# Replacements in a minibinder against a DUF5069 domain-containing protein

The starting design is a helical minibinder of 65 residues that rests mainly through its second and fifth helices on its target, a DUF5069 domain-containing protein from Verrucomicrobiota. All structures and outcomes described here are computed predictions, plausible but not verified by measurement.

Target sequence: MNKEHLQSLARDLRKTPPRSPRETLGGFVIAARMLDKARADLMGINGEYNFYPCGLGAYFWKFIGLDAQKFKDFVATGATDGEADAWIRENAVVKDKLAIIRWNNEMVGLRLCDLADQVQEYFATYIPRFCKPPSKVKFFFDVYDVEEGVL

Starting binder sequence: NIDEANLSLKEYIFMQLLEFNKKKAREKGLDKIIEKEKDDEKLVKKLSAHKTEEEKIEFLRSFMH

Structure prediction before any mutation:
């Protein structure tokens, strides 16, 4: 583990949220957020944010065919955003640019009704309490962006 | 495992949710519930019933955020 590089790159998730799930890395939504969570987890500053298992992160791992632990091991080398971007593009099983664009559009367009039933049930009580105003939540990713102050 | 490779996206998310529920339940000493209930959907519901409102919020934050 390259602690010096990680210390300079890791966001303290006890104080600020990770990047929005809408931000891309390697051309993939969710990926920038997972990088922030991986760095913070390795440095013990992730707070309430969990790198793995993670319901949001599972969309990313399932699509790109990457092992979350293999990604975390790479991040542990002190990889920069540019290096992580290149690594994701090289190691993802999906290479077709159109397939990636379509997947990004699908993810950004997910609604609460598209989620697993148990996740919907948890969000039914969560959103009114933590997403202000709750009416801004139209898509799944809005849950994060409204709560975390991006929207 | 081969079963994960063949899962639909919803099934894959549910399996991740189930494993996280089991982890949290073991931390609370609820192992007997895990051993007794073999239906995965019923298990998730039973474990949810053992959570307070604040525990449900913390669980969701940990799993989804």
């Amino acid at each position: 583990m390259n602690k010096e590089h990680l210390q300079s790159l890791a966001r303290d998730l006890r104080k600020t949220p990770p990047r929005s799930p809408r931000e891309t890395l390697g051309g993939f939504v969710i990926a920038a957020r997972m990088l922030d969570k991986a760095r913070a987890d390795l440095m013990g500053i992730n707070g309430e944010y969990n790198f793995y298992p993670c319901g949001l992160g599972a969309y990313f791992w399932k699509f790109i065919g990457l092992d979350a632990q293999k990604f975390k091991d790479f991040v542990a080398t002190g990889a920069t955003d540019g290096e992580a971007d290149a690594w994701i593009r090289e190691n993802a099983v999906v290479k077709d640019k159109l397939a990636i664009i379509r997947w990004n559009n699908e993810m950004v367009g997910l609604r609460l009704c598209d989620l697993a039933d148990q996740v919907q049930e948890y969000f039914a009580t969560y959103i009114p309490r933590f997403c202000k105003p709750p009416s801004k939540v139209k898509f799944f990713f809005d849950v994060y962006d409204v709560e975390e102050g991006v929207l | 495992n081969i079963d994960e490779a063949n899962l639909s996206l919803k099934e894959y998310i549910f399996m991740q949710l189930l494993e996280f529920n089991k982890k949290k339940a073991r931390e609370k000493g609820l192992d007997k519930i895990i051993e007794k209930e073999k239906d995965d959907e019923k298990l998730v519901k039973k474990l949810s019933a053992h959570k307070t409102e604040e525990e449900k919020i913390e669980f969701l934050r940990s799993f989804m955020h």

Binder helix 2 lies against target Tyr59, Lys62 and Gln118. Helix 5 sets hydrophobic side chains into an aromatic patch formed by target Tyr122, Phe123, Tyr126 and Phe140, with salt bridges nearby. Every replacement below is made in the binder.

## 1. p.Phe14Tyr/p.Arg61Leu

Phe14 in helix 2 touches target Gln118, while Arg61 in helix 5 forms salt bridges with target Glu48 and Glu147 and a hydrogen bond with target Tyr126. When both replacements enter the starting design, predicted binding is greatly weakened. The variant cannot be placed reliably. Leucine's inability to pair with the glutamates is a plausible cause, although neither replacement is tested alone.

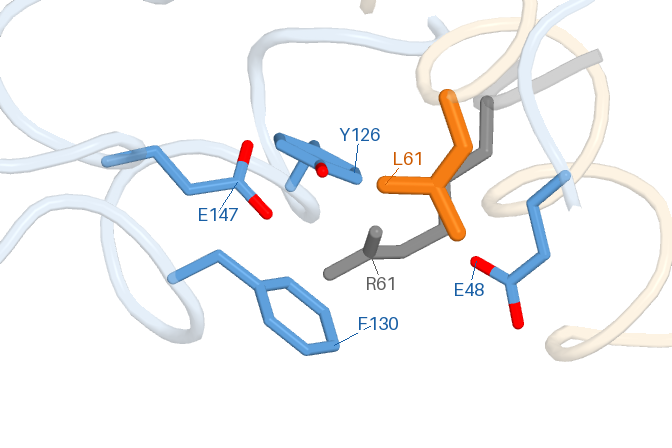
Binder p.Arg61Leu, overlaid on the earlier pose near target Glu48, Tyr126 and Glu147, with the old side chain gray, the new one orange and target residues blue. Throughout, dashed lines are the polar contacts of just the one model drawn; only those that persist from model to model count as bonds in the text.

## 2. p.Gln16Ser/p.Met64Leu

Gln16 in helix 2 hydrogen-bonds to target Tyr52, and Met64 in helix 5 nestles among target Gly55, Val119, Phe123 and Phe140. The pair is predicted to make the binder inferior to the starting design. Ser16 only grazes target Ala58, and Leu64 meets target Phe123 and Tyr144. Serine may be too short to keep the hydrogen bond, but either replacement could contribute.

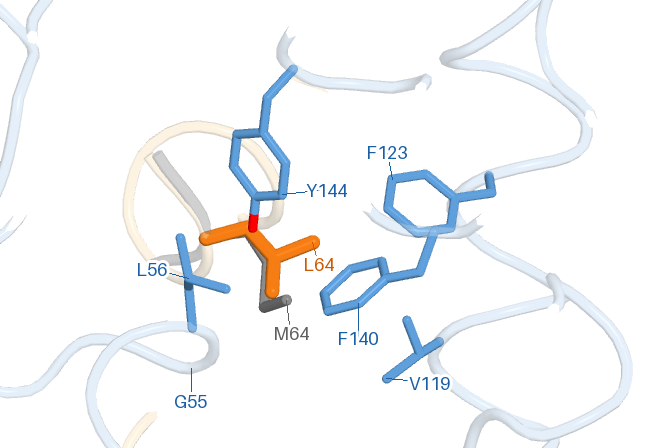
Binder p.Met64Leu near target Phe123, Phe140 and Tyr144.

## 3. p.Phe20Gln/p.Leu60Lys

Phe20 in helix 2 rests on target Pro53, and Leu60 in helix 5 on target Tyr122, Phe123 and Tyr126. For this binder, the pair severely hinders modelled binding. No dependable arrangement emerges. Both replacements make hydrophobic contacts polar, and burying a charge among aromatic rings may be especially costly.

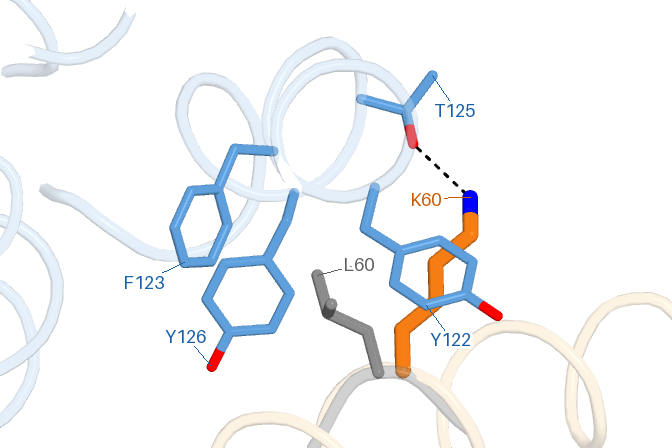
Binder p.Leu60Lys near target Tyr122, Phe123 and Tyr126.

## 4. p.Met64His

This step changes only Met64, which reaches target Val119, Phe123 and Phe140. When histidine is introduced, predicted binding falls sharply. The binder finds no convincing position, suggesting that this pocket prefers an aliphatic side chain to a rigid, polar ring.

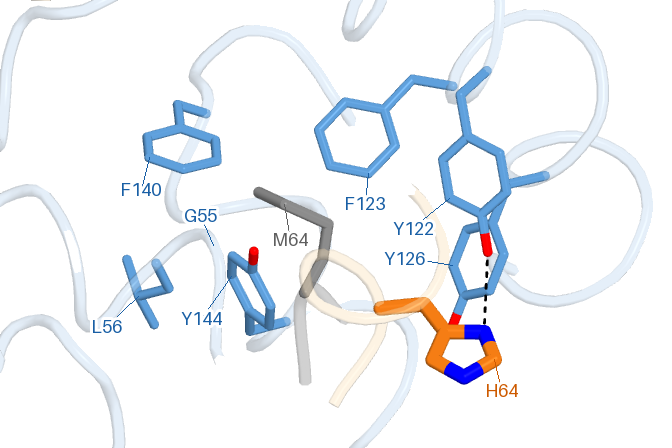
Binder p.Met64His near target Phe123, Phe140 and Tyr144.

## 5. p.Glu54Trp

Glu54 in helix 5 forms a salt bridge with target Arg129. Tryptophan is expected to make the binder inferior to the starting design. The binder sits differently, and Trp54 makes no lasting target contact. The charge pair may have helped to orient the helix.

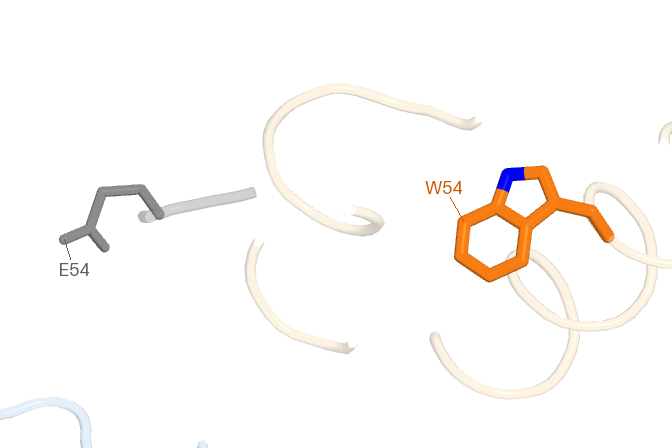
Binder p.Glu54Trp, with the old binder overlaid on the new pose and no target residue close enough to draw.

## 6. p.Glu53Asp/p.Met64Leu

Glu53 in helix 5 only brushes target Thr125 and Arg129, while Met64 occupies its hydrophobic pocket. The pair greatly helps predicted binding and is carried forward in the best design so far.

Asp53 settles against target Thr125, and Leu64 against target Gly55, Phe123 and Phe140. Binder Leu17 gains contact with target Val119, and binder Asn21 and Ser48 gain hydrogen bonds to target Gln118 and Tyr122, respectively. The shorter side chains may let the helices seat more closely. Leu64 also appears in the unfavorable step 2, so the accompanying replacement matters, and neither can take sole credit here.

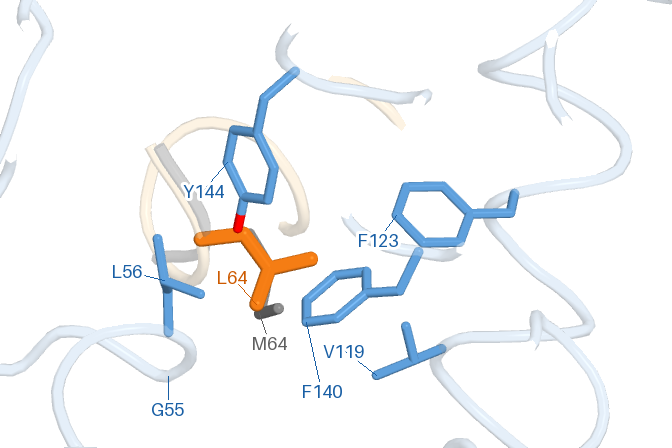
Binder p.Met64Leu near target Gly55, Phe123 and Phe140.

## 7. p.Asn21Asp/p.His65Asn

Asn21 in helix 2 hydrogen-bonds to target Gln118. The terminal His65 touches target Tyr49 and hydrogen-bonds to target Tyr126 and Glu147. When both replacements enter the best design so far, computed binding is much weaker. No reliable complex is obtained. Aspartate adds a charge and removes a hydrogen-bond donor, which could matter, but this step cannot separate the two changes.

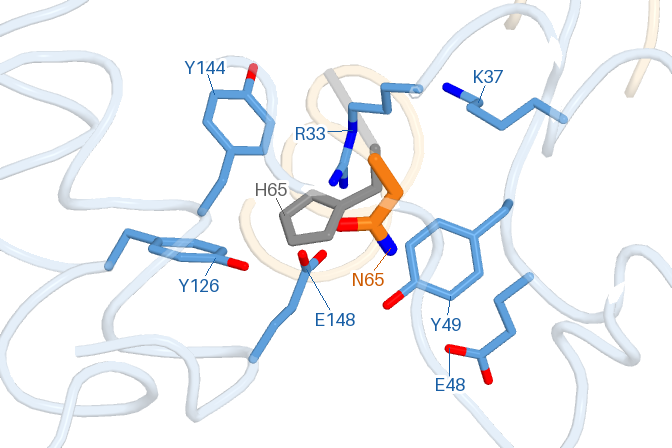
Binder p.His65Asn near target Lys37, Tyr49 and Tyr126.

## 8. p.Phe59Tyr

Phe59 in helix 5 lies against target Gln118 and Tyr122. Tyrosine is predicted to make the binder far inferior to the best design so far. Tyr59 holds no stable target contact, and binder Leu17 parts from target Val119. The added hydroxyl may not fit this closely packed site.

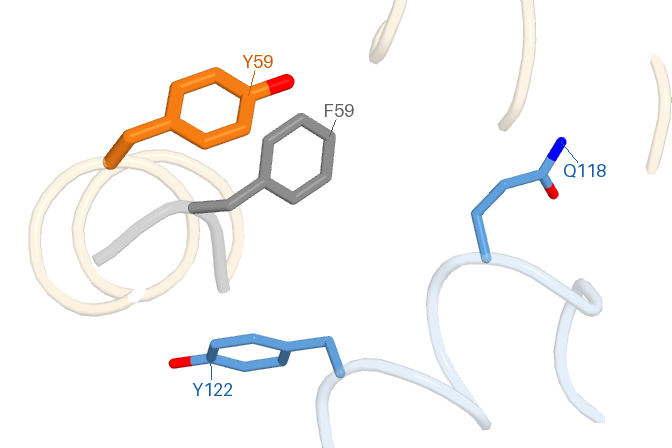
Binder p.Phe59Tyr near target Gln118 and Tyr122.

## 9. p.His65Asn

His65, the hydrogen-bond partner of target Tyr126 and Glu147, is now replaced alone. The change is essentially binding-neutral in the model and is not kept. Asn65 loses those bonds but retains contact with target Tyr49 and a backbone hydrogen bond to target Lys37. The histidine ring thus seems dispensable, which implicates Asp21, alone or in combination, in step 7.

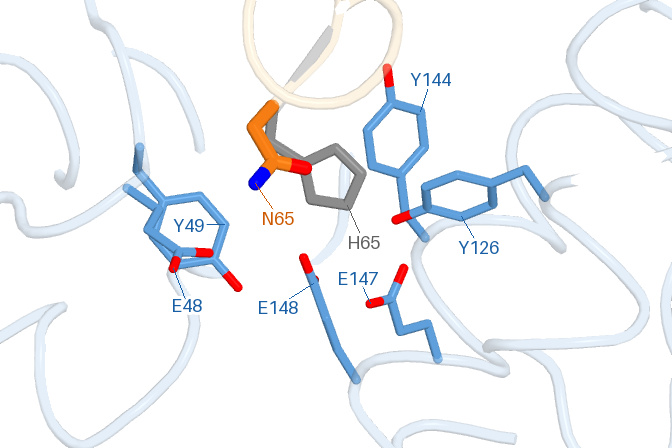
Binder p.His65Asn near target Tyr49, Tyr126 and Glu147.

## 10. p.Ile13Val/p.Phe59Tyr

Ile13 in helix 2 touches target Ala58 and Tyr59, and binder Phe59 touches target Gln118 and Tyr122. When both are replaced, predicted binding is greatly weakened. The binder shifts, Val13 keeps only target Tyr59, and the new tyrosine again disengages. Since p.Phe59Tyr is very harmful alone, the effect of valine remains unknown.

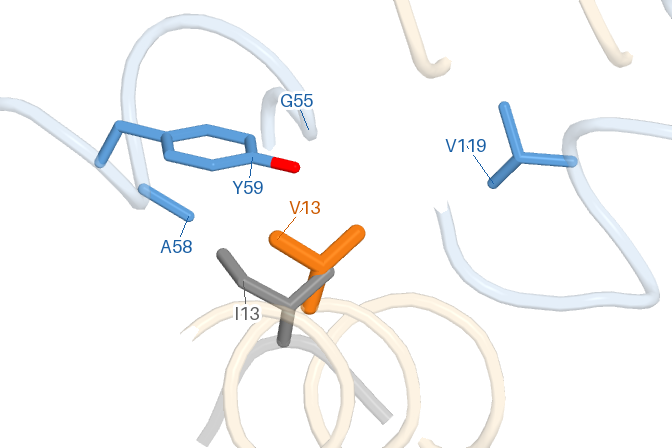
Binder p.Ile13Val near target Ala58 and Tyr59.

## 11. p.Leu60Val

Leu60 contacts target Val119, Tyr122, Phe123 and Tyr126. Valine is predicted to make the binder superior to the best design so far, and it is carried forward.

Val60 gives up target Val119 but keeps the aromatic contacts. Backbone hydrogen bonds near the binder's amino terminus move from target Lys62 to target Tyr59, and binder Leu9 reaches target Leu56. A smaller side chain that stays hydrophobic, unlike the earlier lysine, probably lets the binder settle more snugly.

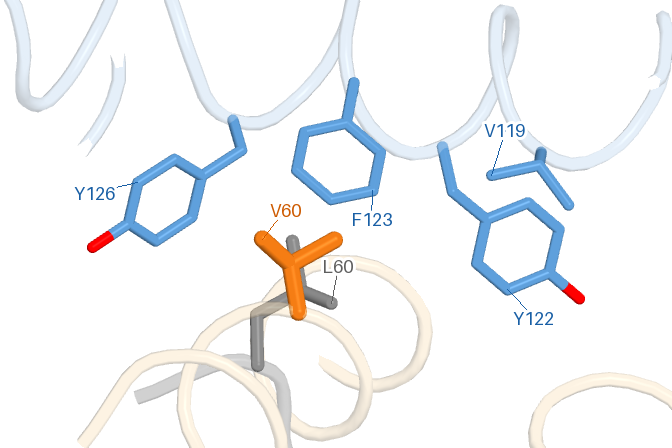
Binder p.Leu60Val near target Val119, Tyr122, Phe123 and Tyr126.

## 12. p.Val44Tyr

Val44 in helix 4 touches target Gln118. For this binder, tyrosine hinders modelled binding. Tyr44 adds contact with target Tyr122 and a hydrogen bond to target Glu121, but binder Ser48 loses its hydrogen bonds to target Gln118 and Tyr122. The bulky ring may displace interactions worth more than those it brings.

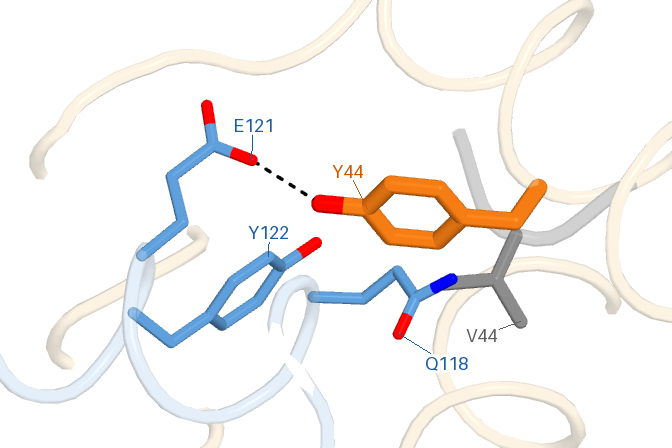
Binder p.Val44Tyr near target Gln118, Glu121 and Tyr122.

## 13. p.Lys56Arg

Lys56 in helix 5 lies along target Tyr122. When arginine is introduced, predicted binding is essentially unchanged, and lysine stays. Arg56 also reaches target Thr125, while binder Glu54 loses its salt bridge. Either long, basic side chain appears adequate.

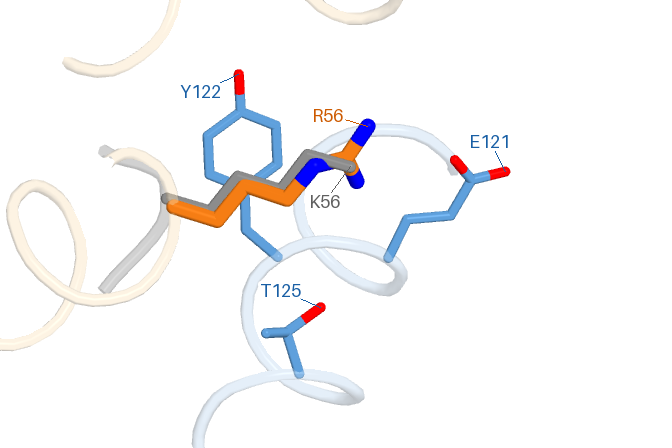
Binder p.Lys56Arg near target Tyr122 and Thr125.

## 14. p.Val44Ala

This step shortens Val44, beside target Gln118. Alanine is expected to leave the binder on par with the best design so far and is not adopted. Ala44 preserves the contact, suggesting that a small side chain suffices.

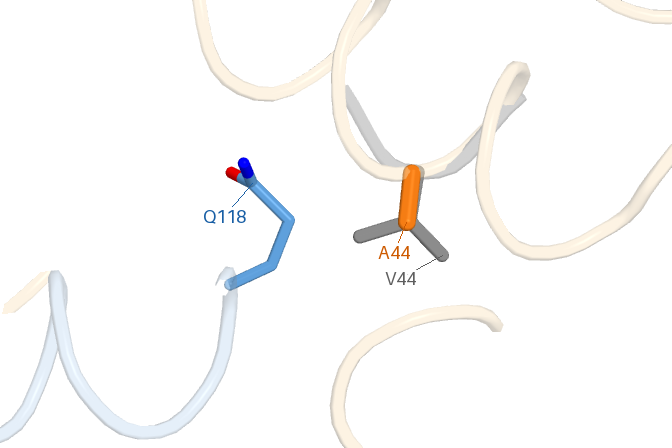
Binder p.Val44Ala near target Gln118.

## 15. p.Asn1Ser/p.Ala5Pro

Neither the terminal Asn1 nor Ala5 in helix 1 consistently touches the target. The pair is computed to be roughly binding-neutral and is not kept. Pro5 grazes target Phe63, and binder Asp3 gains a salt bridge with target Lys62, but these peripheral contacts apparently add little.

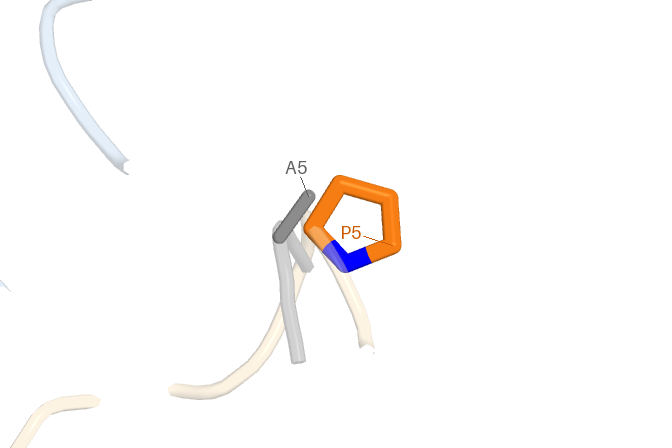
Binder p.Ala5Pro, with no target residue close enough to draw.

## 16. p.Ile2Leu

Ile2 in helix 1 has no regular target partner. When leucine is introduced, predicted binding stays about the same, and isoleucine remains. Leu2 also stays clear of the target, which probably explains the result.

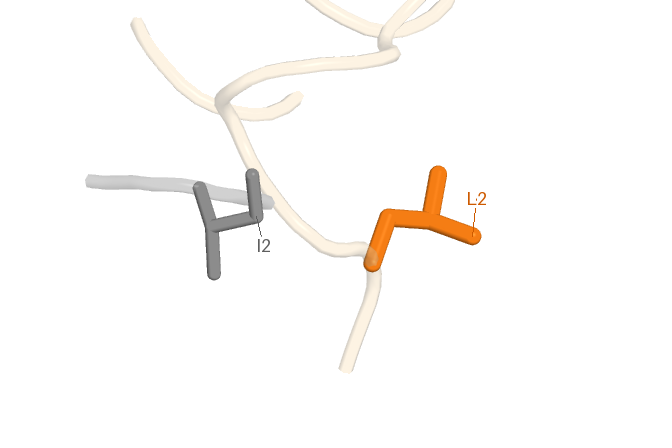
Binder p.Ile2Leu, with the old binder overlaid on the new pose and no target residue close enough to draw.

## 17. p.Ile2Leu/p.Lys56Arg

Ile2 lies off the interface, and Lys56 rests on target Tyr122. Together the replacements are predicted to leave the binder on par with the best design so far, and neither is kept. Leu2 remains unengaged and Arg56 again adds target Thr125, consistent with two independent, neutral changes.

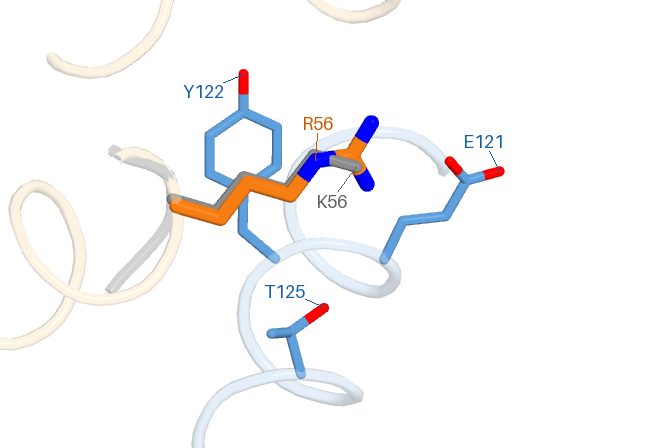
Binder p.Lys56Arg near target Glu121, Tyr122 and Thr125.

## Final design and target preferences

The best design overall comes from step 11 and carries p.Glu53Asp/p.Leu60Val/p.Met64Leu. It is predicted to bind far better than the starting design, through a confidently modelled interface.

Final binder sequence: NIDEANLSLKEYIFMQLLEFNKKKAREKGLDKIIEKEKDDEKLVKKLSAHKTDEEKIEFVRSFLH

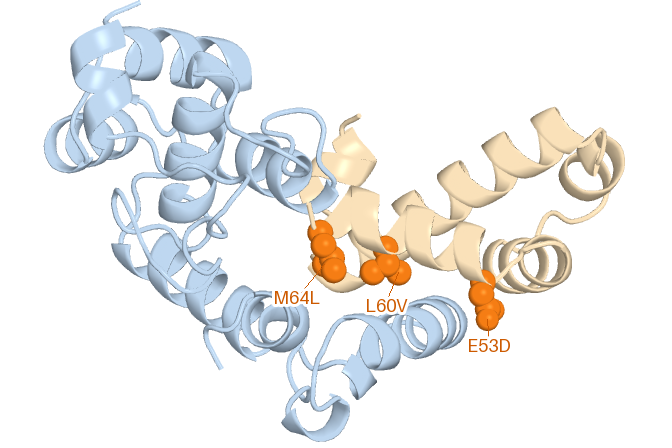
The final complex, with the target pale blue, the binder pale orange and side chains that differ from the start as orange spheres.

The predictions favor compact aliphatic side chains on the target's aromatic patch, namely binder Val60 and Leu64 alongside Ile57, with Asp53 at the edge and phenylalanine at position 59. Binder Leu9, Ile13, Phe14, Leu17 and Phe63 extend the hydrophobic surface. Around it, the favored design pairs binder Arg61 with target Glu48 and Glu147, binder Glu54 with target Arg129, and the neutral binder Asn21 and Ser48 with the region of target Gln118 and Tyr122.

Binder positions 1, 2, 5, 56 and 65 tolerate the replacements tried. The predictions disfavor histidine at 64, tyrosine at 59 and bulky rings at 44 or 54. On the weaker evidence of paired replacements, they also argue against adding charge at 21 or 60 and removing it at 61.